Biochemist: The target is a NUDIX domain-containing protein from Streptomyces: MIECVRAVLLTPAGRLLLIRRTWPGATPYRVFPGGHVEPDDPGLRAALVREIREETGAEPQITGLLHVLADAHQRQYFYLARIRSWSRRTAPVRSSPTRTAASTGSRKSR

The starting nanobody is: QVQLVESGGGLVQAGGSLRLSCGASGTTSNIFLTGWYRQASGKQRELVASITAASYTRYADSVKGRFTISRDNAKNTVYLQMNSLKPEDTAVYYCKAEAIRGVDSEDYWGQGTQVTVSS

In silico complex, binder last:
């Protein structure tokens, strides 16, 4: 069972932040910010804070669990969250592209 | 899938009040944001007010202090209380819900309700 955390992440202006992902030869798509829960994470909220810091450079204010999406292989926990500020250019992306609905761009490998 | 039904529109004199209702049905537990938009004849649709699943609200500058958005979770209904109405508030008012669908979001719209403010 793979566990993931996702943020329904709202800006101070009340806009939803999504990550736009692109792959060579594939149609771009959007996902809520987040990722896999790692063994070292003390819990789901901590995993979400870590993921949002990695993707946006910001400290999220987590309101609470909103929705759980699960199948035979994966469980995704969706939290409602807010940020006070964020950066389009966060710390270097080492494992995946990071994009938001309020900005454009992604890292491609070809 | 979410269905939205607006009600409460009508004709009112300037200075009057109306309360719009947006009833949601279907898969409503994944709605994270509900908003009221309006479109006056010949103009672009604009945000009036919105409320999150955690009851955080936002308002357009033109309606602050006159309109109040609220939510009743037990009835799956979002309200827009409109006070001190002006002729420039005349428009079709639409309810919009934003919901989780998979790892992305999806928008749902109601059919609209007419609000007419006469002088």
């Amino acid at each position: 069972m793979i566990e993931c955390v996702r943020a329904v992440l709202l800006t101070p202006a009340g806009r939803l932040l999504l990550i736009r992902r692109t792959w060579p030869g594939a149609t771009p798509y959007r996902v809520f910010p987040g990722g896999h829960v790692e063994p070292d994470d003390p819990g789901l909220r901590a995993a979400l804070v870590r993921e949002i810091r990695e993707e946006t450079g910001a400290e999220p204010q987590i309101t609470g669990l909103l929705h759980v999406l699960a199948d035979a292989h994966q469980r995704q926990y969706f939290y409602l969250a807010r940020i006070r500020s964020w950066s389009r250019r966060t710390a270097p992306v080492r494992s995946s592209p990071t994009r938001t609905a309020a900005s454009t761009g992604s890292r491609k490998s070809r | 899938q979410v269905q939205l039904v607006e009600s409460g529109g009508g004709l009112v004199q300037a200075g009057g009040s109306l309360r719009l209702s947006c009833g949601a049905s279907g898969t409503t537990s994944n709605i994270f944001l509900t908003g009221w938009y309006r479109q006056a004849s010949g103009k672009q649709r604009e945000l009036v007010a919105s409320i999150t699943a955690a009851s955080y609200t936002r308002y357009a500058d033109s309606v602050k202090g006159r309109f109040t958005i609220s939510r009743d979770n037990a009835k799956n209904t979002v309200y827009l209380q409109m006070n001190s109405l002006k002729p420039e508030d005349t428009a079709v008012y639409y309810c919009k819900a934003e919901a989780i669908r998979g790892v992305d979001s999806e928008d749902y719209w109601g059919q609209g309700t007419q609000v007419t403010v006469s002088s």

Structural biologist: All structures and binding effects here are computed, not measured, and reflect how a prediction model judges the interface.

Biochemist: What does Leu33Met + Asp104Thr do to the nanobody?

Structural biologist: Leu33 in CDR1 grazes target Gly14, and Asp104 in CDR3 forms a salt bridge with target Arg30. The mutant scores above the start and becomes the running best. Met33 brushes target Leu10 and Gly14, while Thr104 trades the bridge for a hydrogen bond to Arg30's backbone. Either mutation could be responsible.

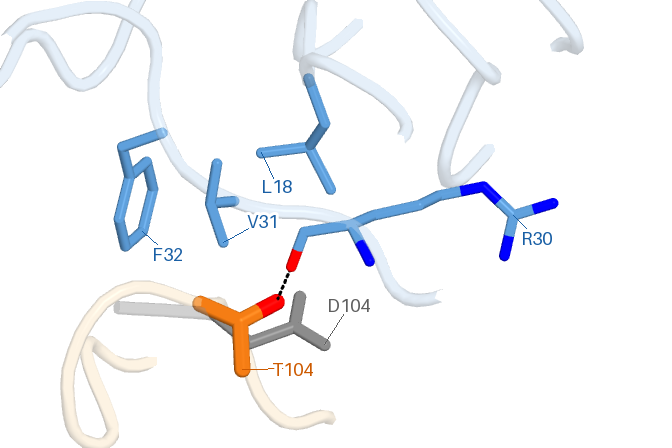
Asp104Thr beside target Arg30, with the old side chain gray, the new one orange and target residues blue. The close-ups each come from a single predicted structure, whose polar contacts are dashed; the text counts only contacts that most of the models share.

Biochemist: And adding Arg58Asn + Ile100Val?

Structural biologist: Arg58 in CDR2 hydrogen-bonds to the backbone of target Pro12 and Ala13; Ile100 in CDR3 nestles against target Val8, Phe32, His67 and Phe78. The modelled interaction gets weaker. The shorter replacements lose target Pro12, Gly14 and Val8, so reach may matter.

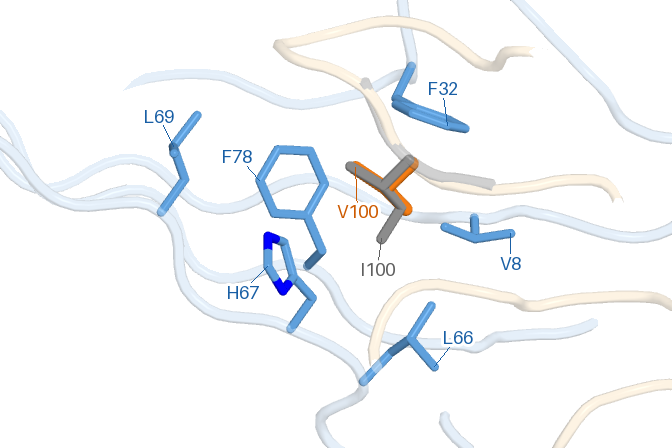
Ile100Val among target Val8, Phe32, His67 and Phe78.

Biochemist: What about Arg58Trp + Ser105Phe?

Structural biologist: Arg58 holds the target's Pro12 to Gly14 loop, and Ser105 in CDR3 touches target Phe32. This scores far below the running best. Phe105 adds target Leu16 and Leu18, but Trp58 drops the Pro12 bond and binder Ile100 loses target Val8, perhaps because the bulky rings disturb the fit.

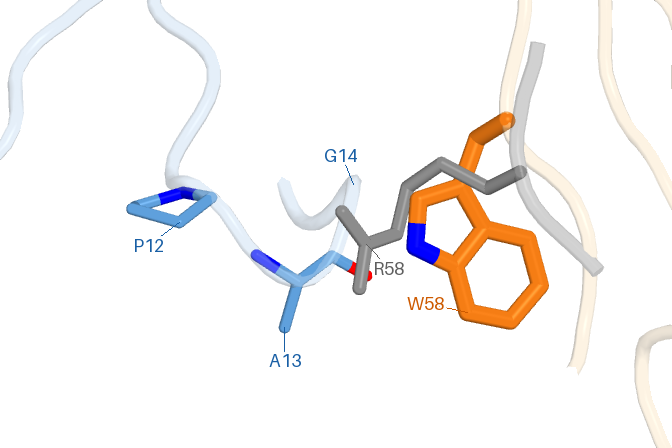
Arg58Trp beside target Pro12, Ala13 and Gly14.

Biochemist: How does Thr52Asp fare?

Structural biologist: Thr52 in CDR2 only skims target Leu10 and Leu80. The modelled interaction gets much stronger, and the mutation is kept. The nanobody shifts: Asp52 rests on target Leu10, Met33 settles against target Gly14, and Asn30 hydrogen-bonds to target His67. The benefit probably comes from this reseating.

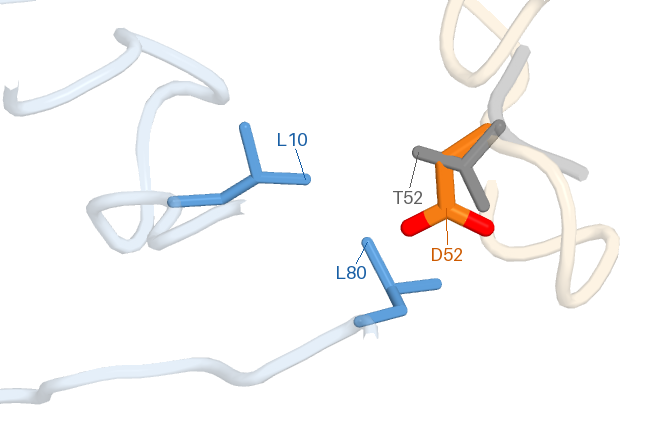
Thr52Asp near target Leu10 and Leu80.

Biochemist: What happens with Arg58Val + Asp107Asn?

Structural biologist: Arg58 bonds to target Pro12 and lies against Ala13 and Gly14; Asp107 in CDR3 has no lasting contact. The mutant scores about level and is not kept. Val58 retains only target Ala13, and Asn107 brushes target Ser109 and Arg110. Arginine's bond seems dispensable in this combination.

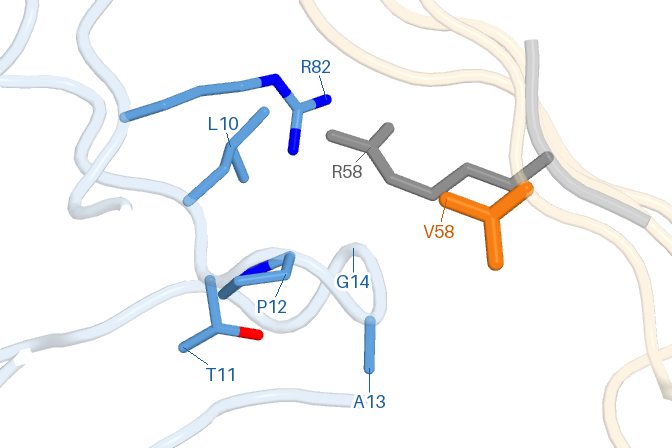
Arg58Val beside target Pro12, Ala13, Gly14 and Arg82.

Biochemist: And Phe32Arg, at the nanobody's own Phe32?

Structural biologist: That CDR1 ring sits on target Val8, Leu16 and Phe32. The mutant greatly underperforms the running best in silico. No reliable placement emerges, so its contacts are unknown, but burying a charge against that hydrophobic patch is probably costly.

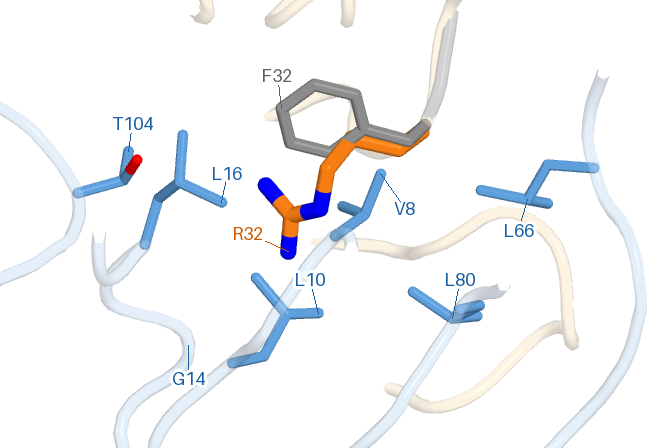
Phe32Arg laid onto the earlier pose, near target Val8, Leu16 and Leu66.

Biochemist: What comes of Asn30Leu + Val103Leu?

Structural biologist: Asn30 in CDR1 hydrogen-bonds to target His67. Val103 in CDR3 touches target Val31 and pairs backbones with target Phe32. This outperforms the running best in silico, so both mutations carry forward. Leu30 leans on His67, while Leu103 keeps valine's contacts and adds target Gln76 and Phe78. Extra nonpolar contact at either site may explain it.

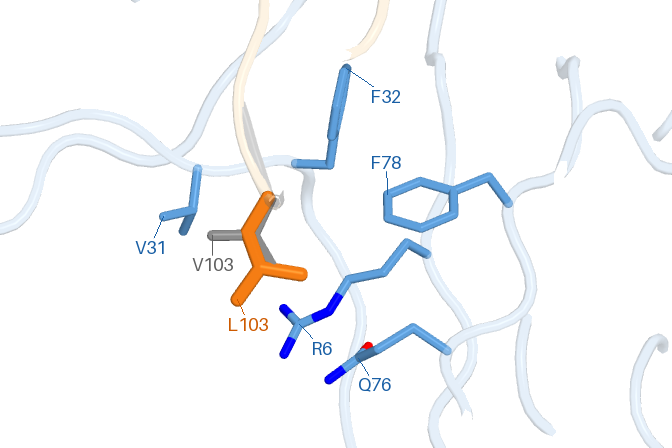
Val103Leu among target Val31, Phe32, Gln76 and Phe78.

Biochemist: How about Phe32Met + Thr104Asn?

Structural biologist: Binder Phe32 covers the hydrophobic patch, and Thr104 bonds to target Arg30's backbone. The modelled interaction gets much weaker. Both replacements keep those contacts, which leaves the drop largely unexplained, though binder Met33 loses target Gly14 and Ile100 loses target Leu66. Flexible methionine may substitute poorly for a flat ring.

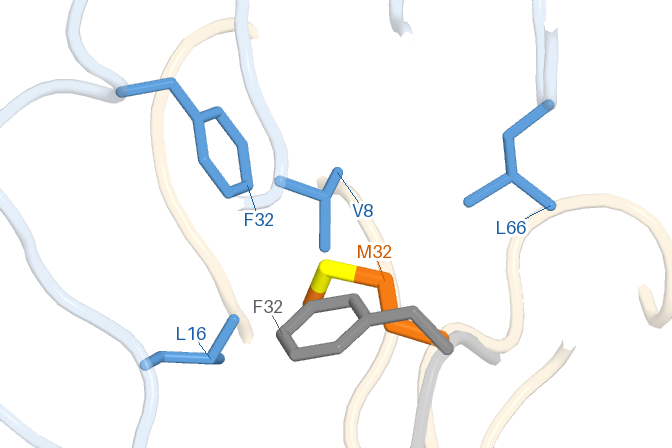
Binder Phe32Met against target Val8, Leu16 and Phe32.

Biochemist: And Phe32Asp + Tyr56Thr?

Structural biologist: Binder Phe32 occupies that same patch, while Tyr56 in CDR2 lies against target Arg82. The pair scores far below the running best. The nanobody docks differently, with Asp32 meeting target Arg45, Leu65 and Tyr79, and Thr56 touching target Gly43. The original patch probably cannot accommodate a carboxylate.

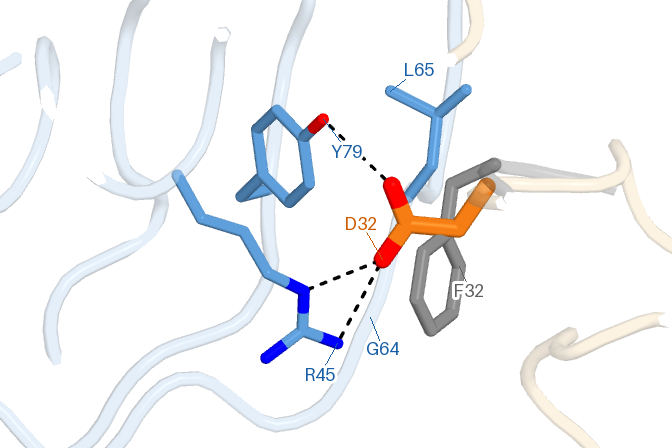
Phe32Asp near target Arg45, Leu65 and Tyr79, with the old binder laid onto the new pose.

Biochemist: What does Met33Val + Leu103Ile do?

Structural biologist: Met33 contacts target Leu10 and Gly14; Leu103 spans target Val31, Gln76 and Phe78. The mutant underperforms in silico. Val33 gives up Gly14, and Ile103 gives up Gln76 and Phe78. Side chains that branch close to the backbone seem to reach less of these surfaces.

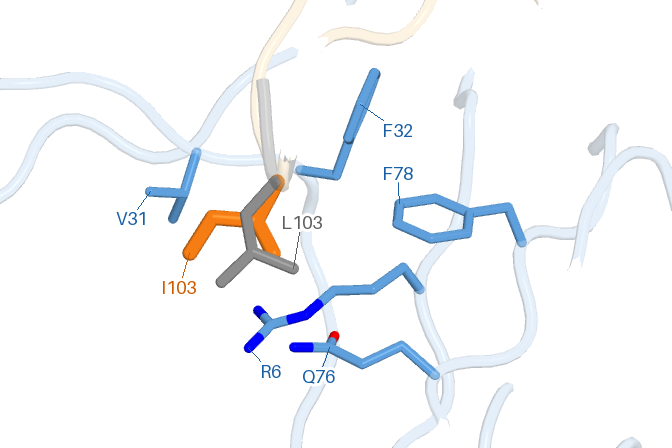
Leu103Ile among target Val31, Gln76 and Phe78.

Biochemist: What about Asp52Ser + Arg58Lys?

Structural biologist: In the running best, Asp52 touches target Leu10 and forms a salt bridge with target Arg82, which also lies near the positive, loop-holding Arg58. The modelled interaction becomes far weaker. Ser52 merely grazes target Leu80, and Lys58 keeps only target Ala13. Since a valine at 58 is tolerated in another pairing, the lost bridge is the likelier cause.

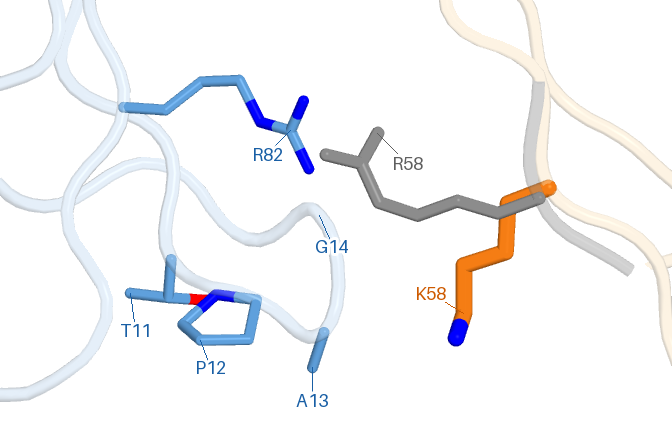
Arg58Lys beside target Pro12, Ala13 and Arg82.

Biochemist: How does Ala53Tyr + Thr104Tyr compare?

Structural biologist: Ala53 in CDR2 skims target Leu66 and Leu80, and Thr104 has its bond to target Arg30. This scores far below the running best. Tyr53 meets Leu66, while Tyr104 exchanges the bond for contact with target Tyr29 and Val31. Either ring may be too large for its site.

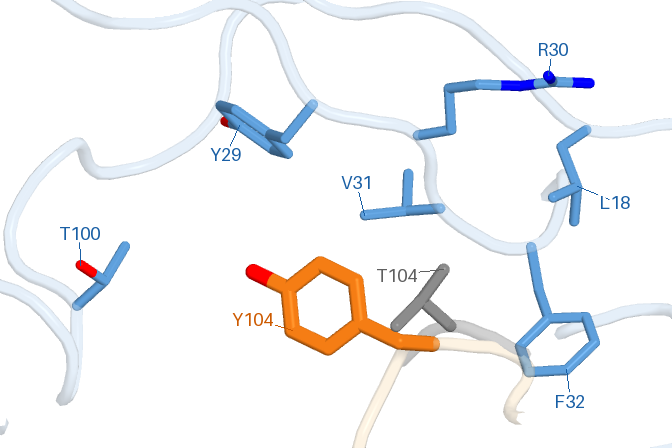
Thr104Tyr near target Tyr29, Arg30 and Val31.

Biochemist: And Glu98Asp + Thr104Ile?

Structural biologist: Glu98 in CDR3 brushes target Leu16, while Thr104 bonds to target Arg30. The modelled interaction gets weaker. Asp98 makes no steady contact, and Ile104 only grazes target Arg30, Val31 and Phe32. Removing threonine's hydroxyl plausibly costs the hydrogen bond.

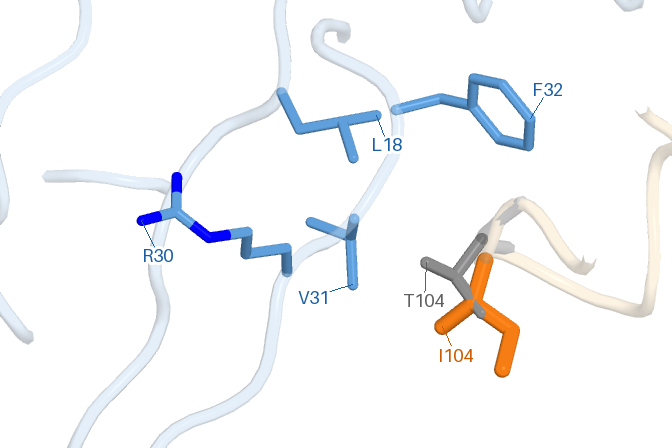
Thr104Ile beside target Arg30, Val31 and Phe32.

Biochemist: What happens with Phe32Leu + Arg58His?

Structural biologist: Binder Phe32 touches target Val8, Leu16 and Phe32, and Arg58 holds the target's Pro12 loop. In silico, the mutant underperforms by a wide margin. His58 still bonds to that loop, but Leu32 loses target Leu16, Ile100 loses target Val8 and Leu66, and Tyr56 leaves target Arg82. A loosened hydrophobic core is a likely reason.

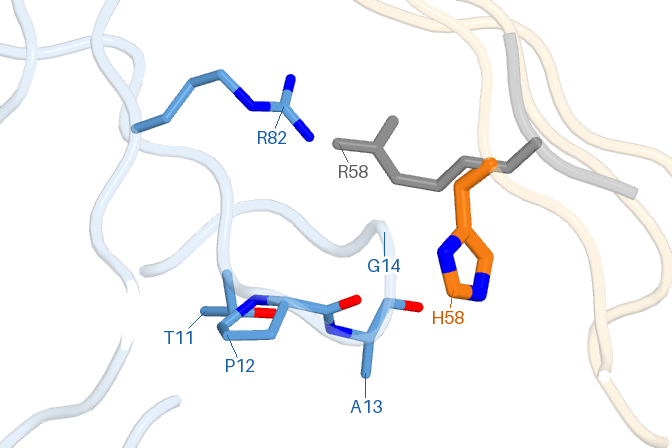
Arg58His beside target Pro12, Ala13 and Gly14.

Biochemist: What does the reversion Thr104Asp show?

Structural biologist: It replaces the threonine bonded to target Arg30's backbone. The modelled interaction is essentially unchanged, and threonine stays. Asp104 restores the salt bridge with Arg30, so either polar link appears adequate. That hints that Leu33Met drives the earlier gain, although the surrounding design now differs.

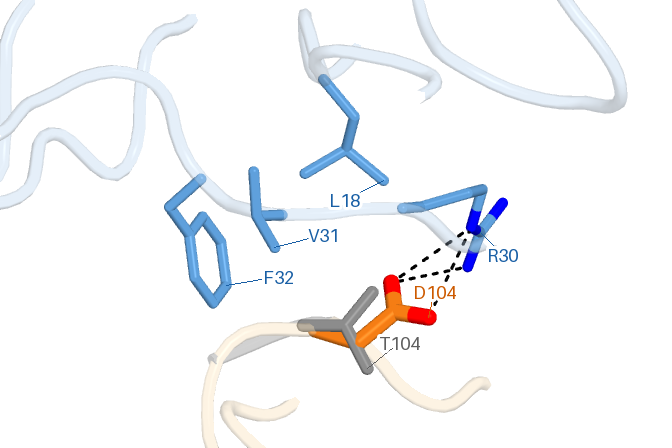
Thr104Asp near target Leu18 and Arg30.

Biochemist: How about Ala54Thr + Thr104Trp?

Structural biologist: Ala54 in CDR2 lightly touches target Thr63, Leu80 and Arg82; Thr104 bonds to target Arg30. The mutant scores far below the running best. Thr54 gains a hydrogen bond to Arg82, but Trp104 leaves Arg30 for target Tyr29 and Val31. The resemblance to tyrosine suggests large aromatics suit position 104 poorly, though neither appears alone.

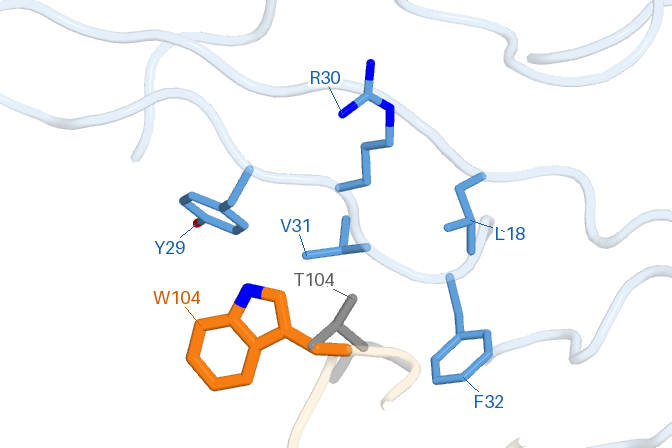
Thr104Trp near target Tyr29, Arg30 and Val31.

Biochemist: And Gly102Ile + Ser105Arg?

Structural biologist: Gly102 in CDR3 skims target Phe32, Leu69 and Phe78, and Ser105 rests on target Phe32. This underperforms in silico. Ile102 adds little, while Arg105 leaves Phe32 and hydrogen-bonds to target Ser109 and Arg110. Binder Ile100 loses target Leu66 and Leu103 loses target Gln76, so the new bonds may come at the expense of CDR3's fit.

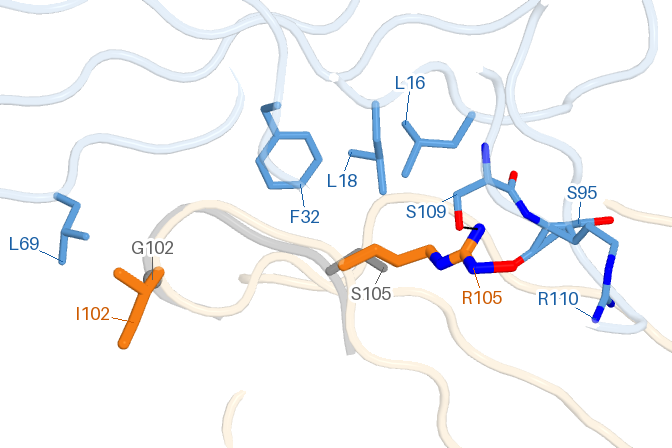
Gly102Ile + Ser105Arg with target Phe32, Leu69, Ser109 and Arg110.

Biochemist: What does Phe32Ala do?

Structural biologist: It removes the binder ring from target Val8, Leu16 and Phe32. The modelled interaction gets much weaker. Ala32 scarcely reaches Val8 and Leu16, and binder Glu98 settling against Leu16 evidently does not compensate. As a lone mutation adding no charge, this points to the ring's packing as important.

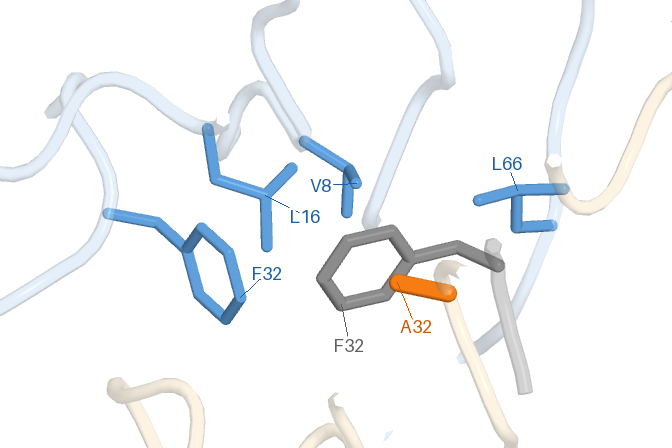
Binder Phe32Ala against target Val8, Leu16 and Phe32.

Biochemist: Which design is best overall?

Structural biologist: The one carrying Asn30Leu + Leu33Met + Thr52Asp + Val103Leu + Asp104Thr. It scores far above the start, with a confidently predicted interface: QVQLVESGGGLVQAGGSLRLSCGASGTTSLIFMTGWYRQASGKQRELVASIDAASYTRYADSVKGRFTISRDNAKNTVYLQMNSLKPEDTAVYYCKAEAIRGLTSEDYWGQGTQVTVSS

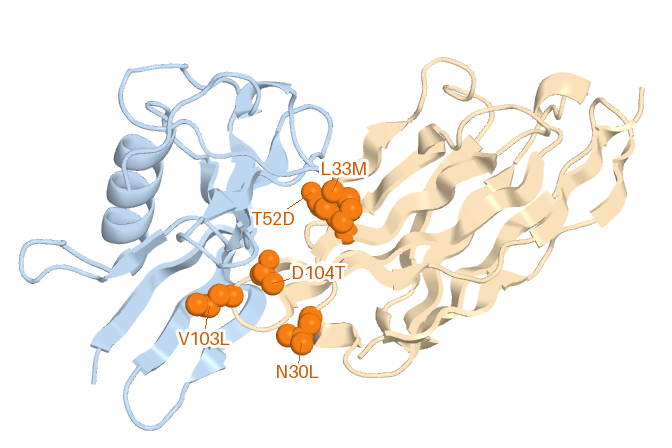
The final complex, with the target pale blue, the binder pale orange and side chains that differ from the start as orange spheres.

Biochemist: So what does this target want from a binder?

Structural biologist: The predictions favor a hydrophobic center, with an aromatic binder Phe32 on target Val8, Leu16 and Phe32, and binder Ile100 alongside. Around it they favor nonpolar side chains with reach: Leu30 on target His67, Met33 on target Leu10 and Gly14, and Leu103 extending to target Gln76 and Phe78 while its backbone pairs with target Phe32.

Among polar positions, they favor aspartate at 52, facing target Arg82, and threonine or aspartate at 104, engaging target Arg30. Binder Arg58 holds the target's Pro12 loop but seems less essential. They disfavor charged or smaller residues at binder position 32 and, on evidence from paired mutations, losing the acid at 52 or adding bulk at 104 and 105.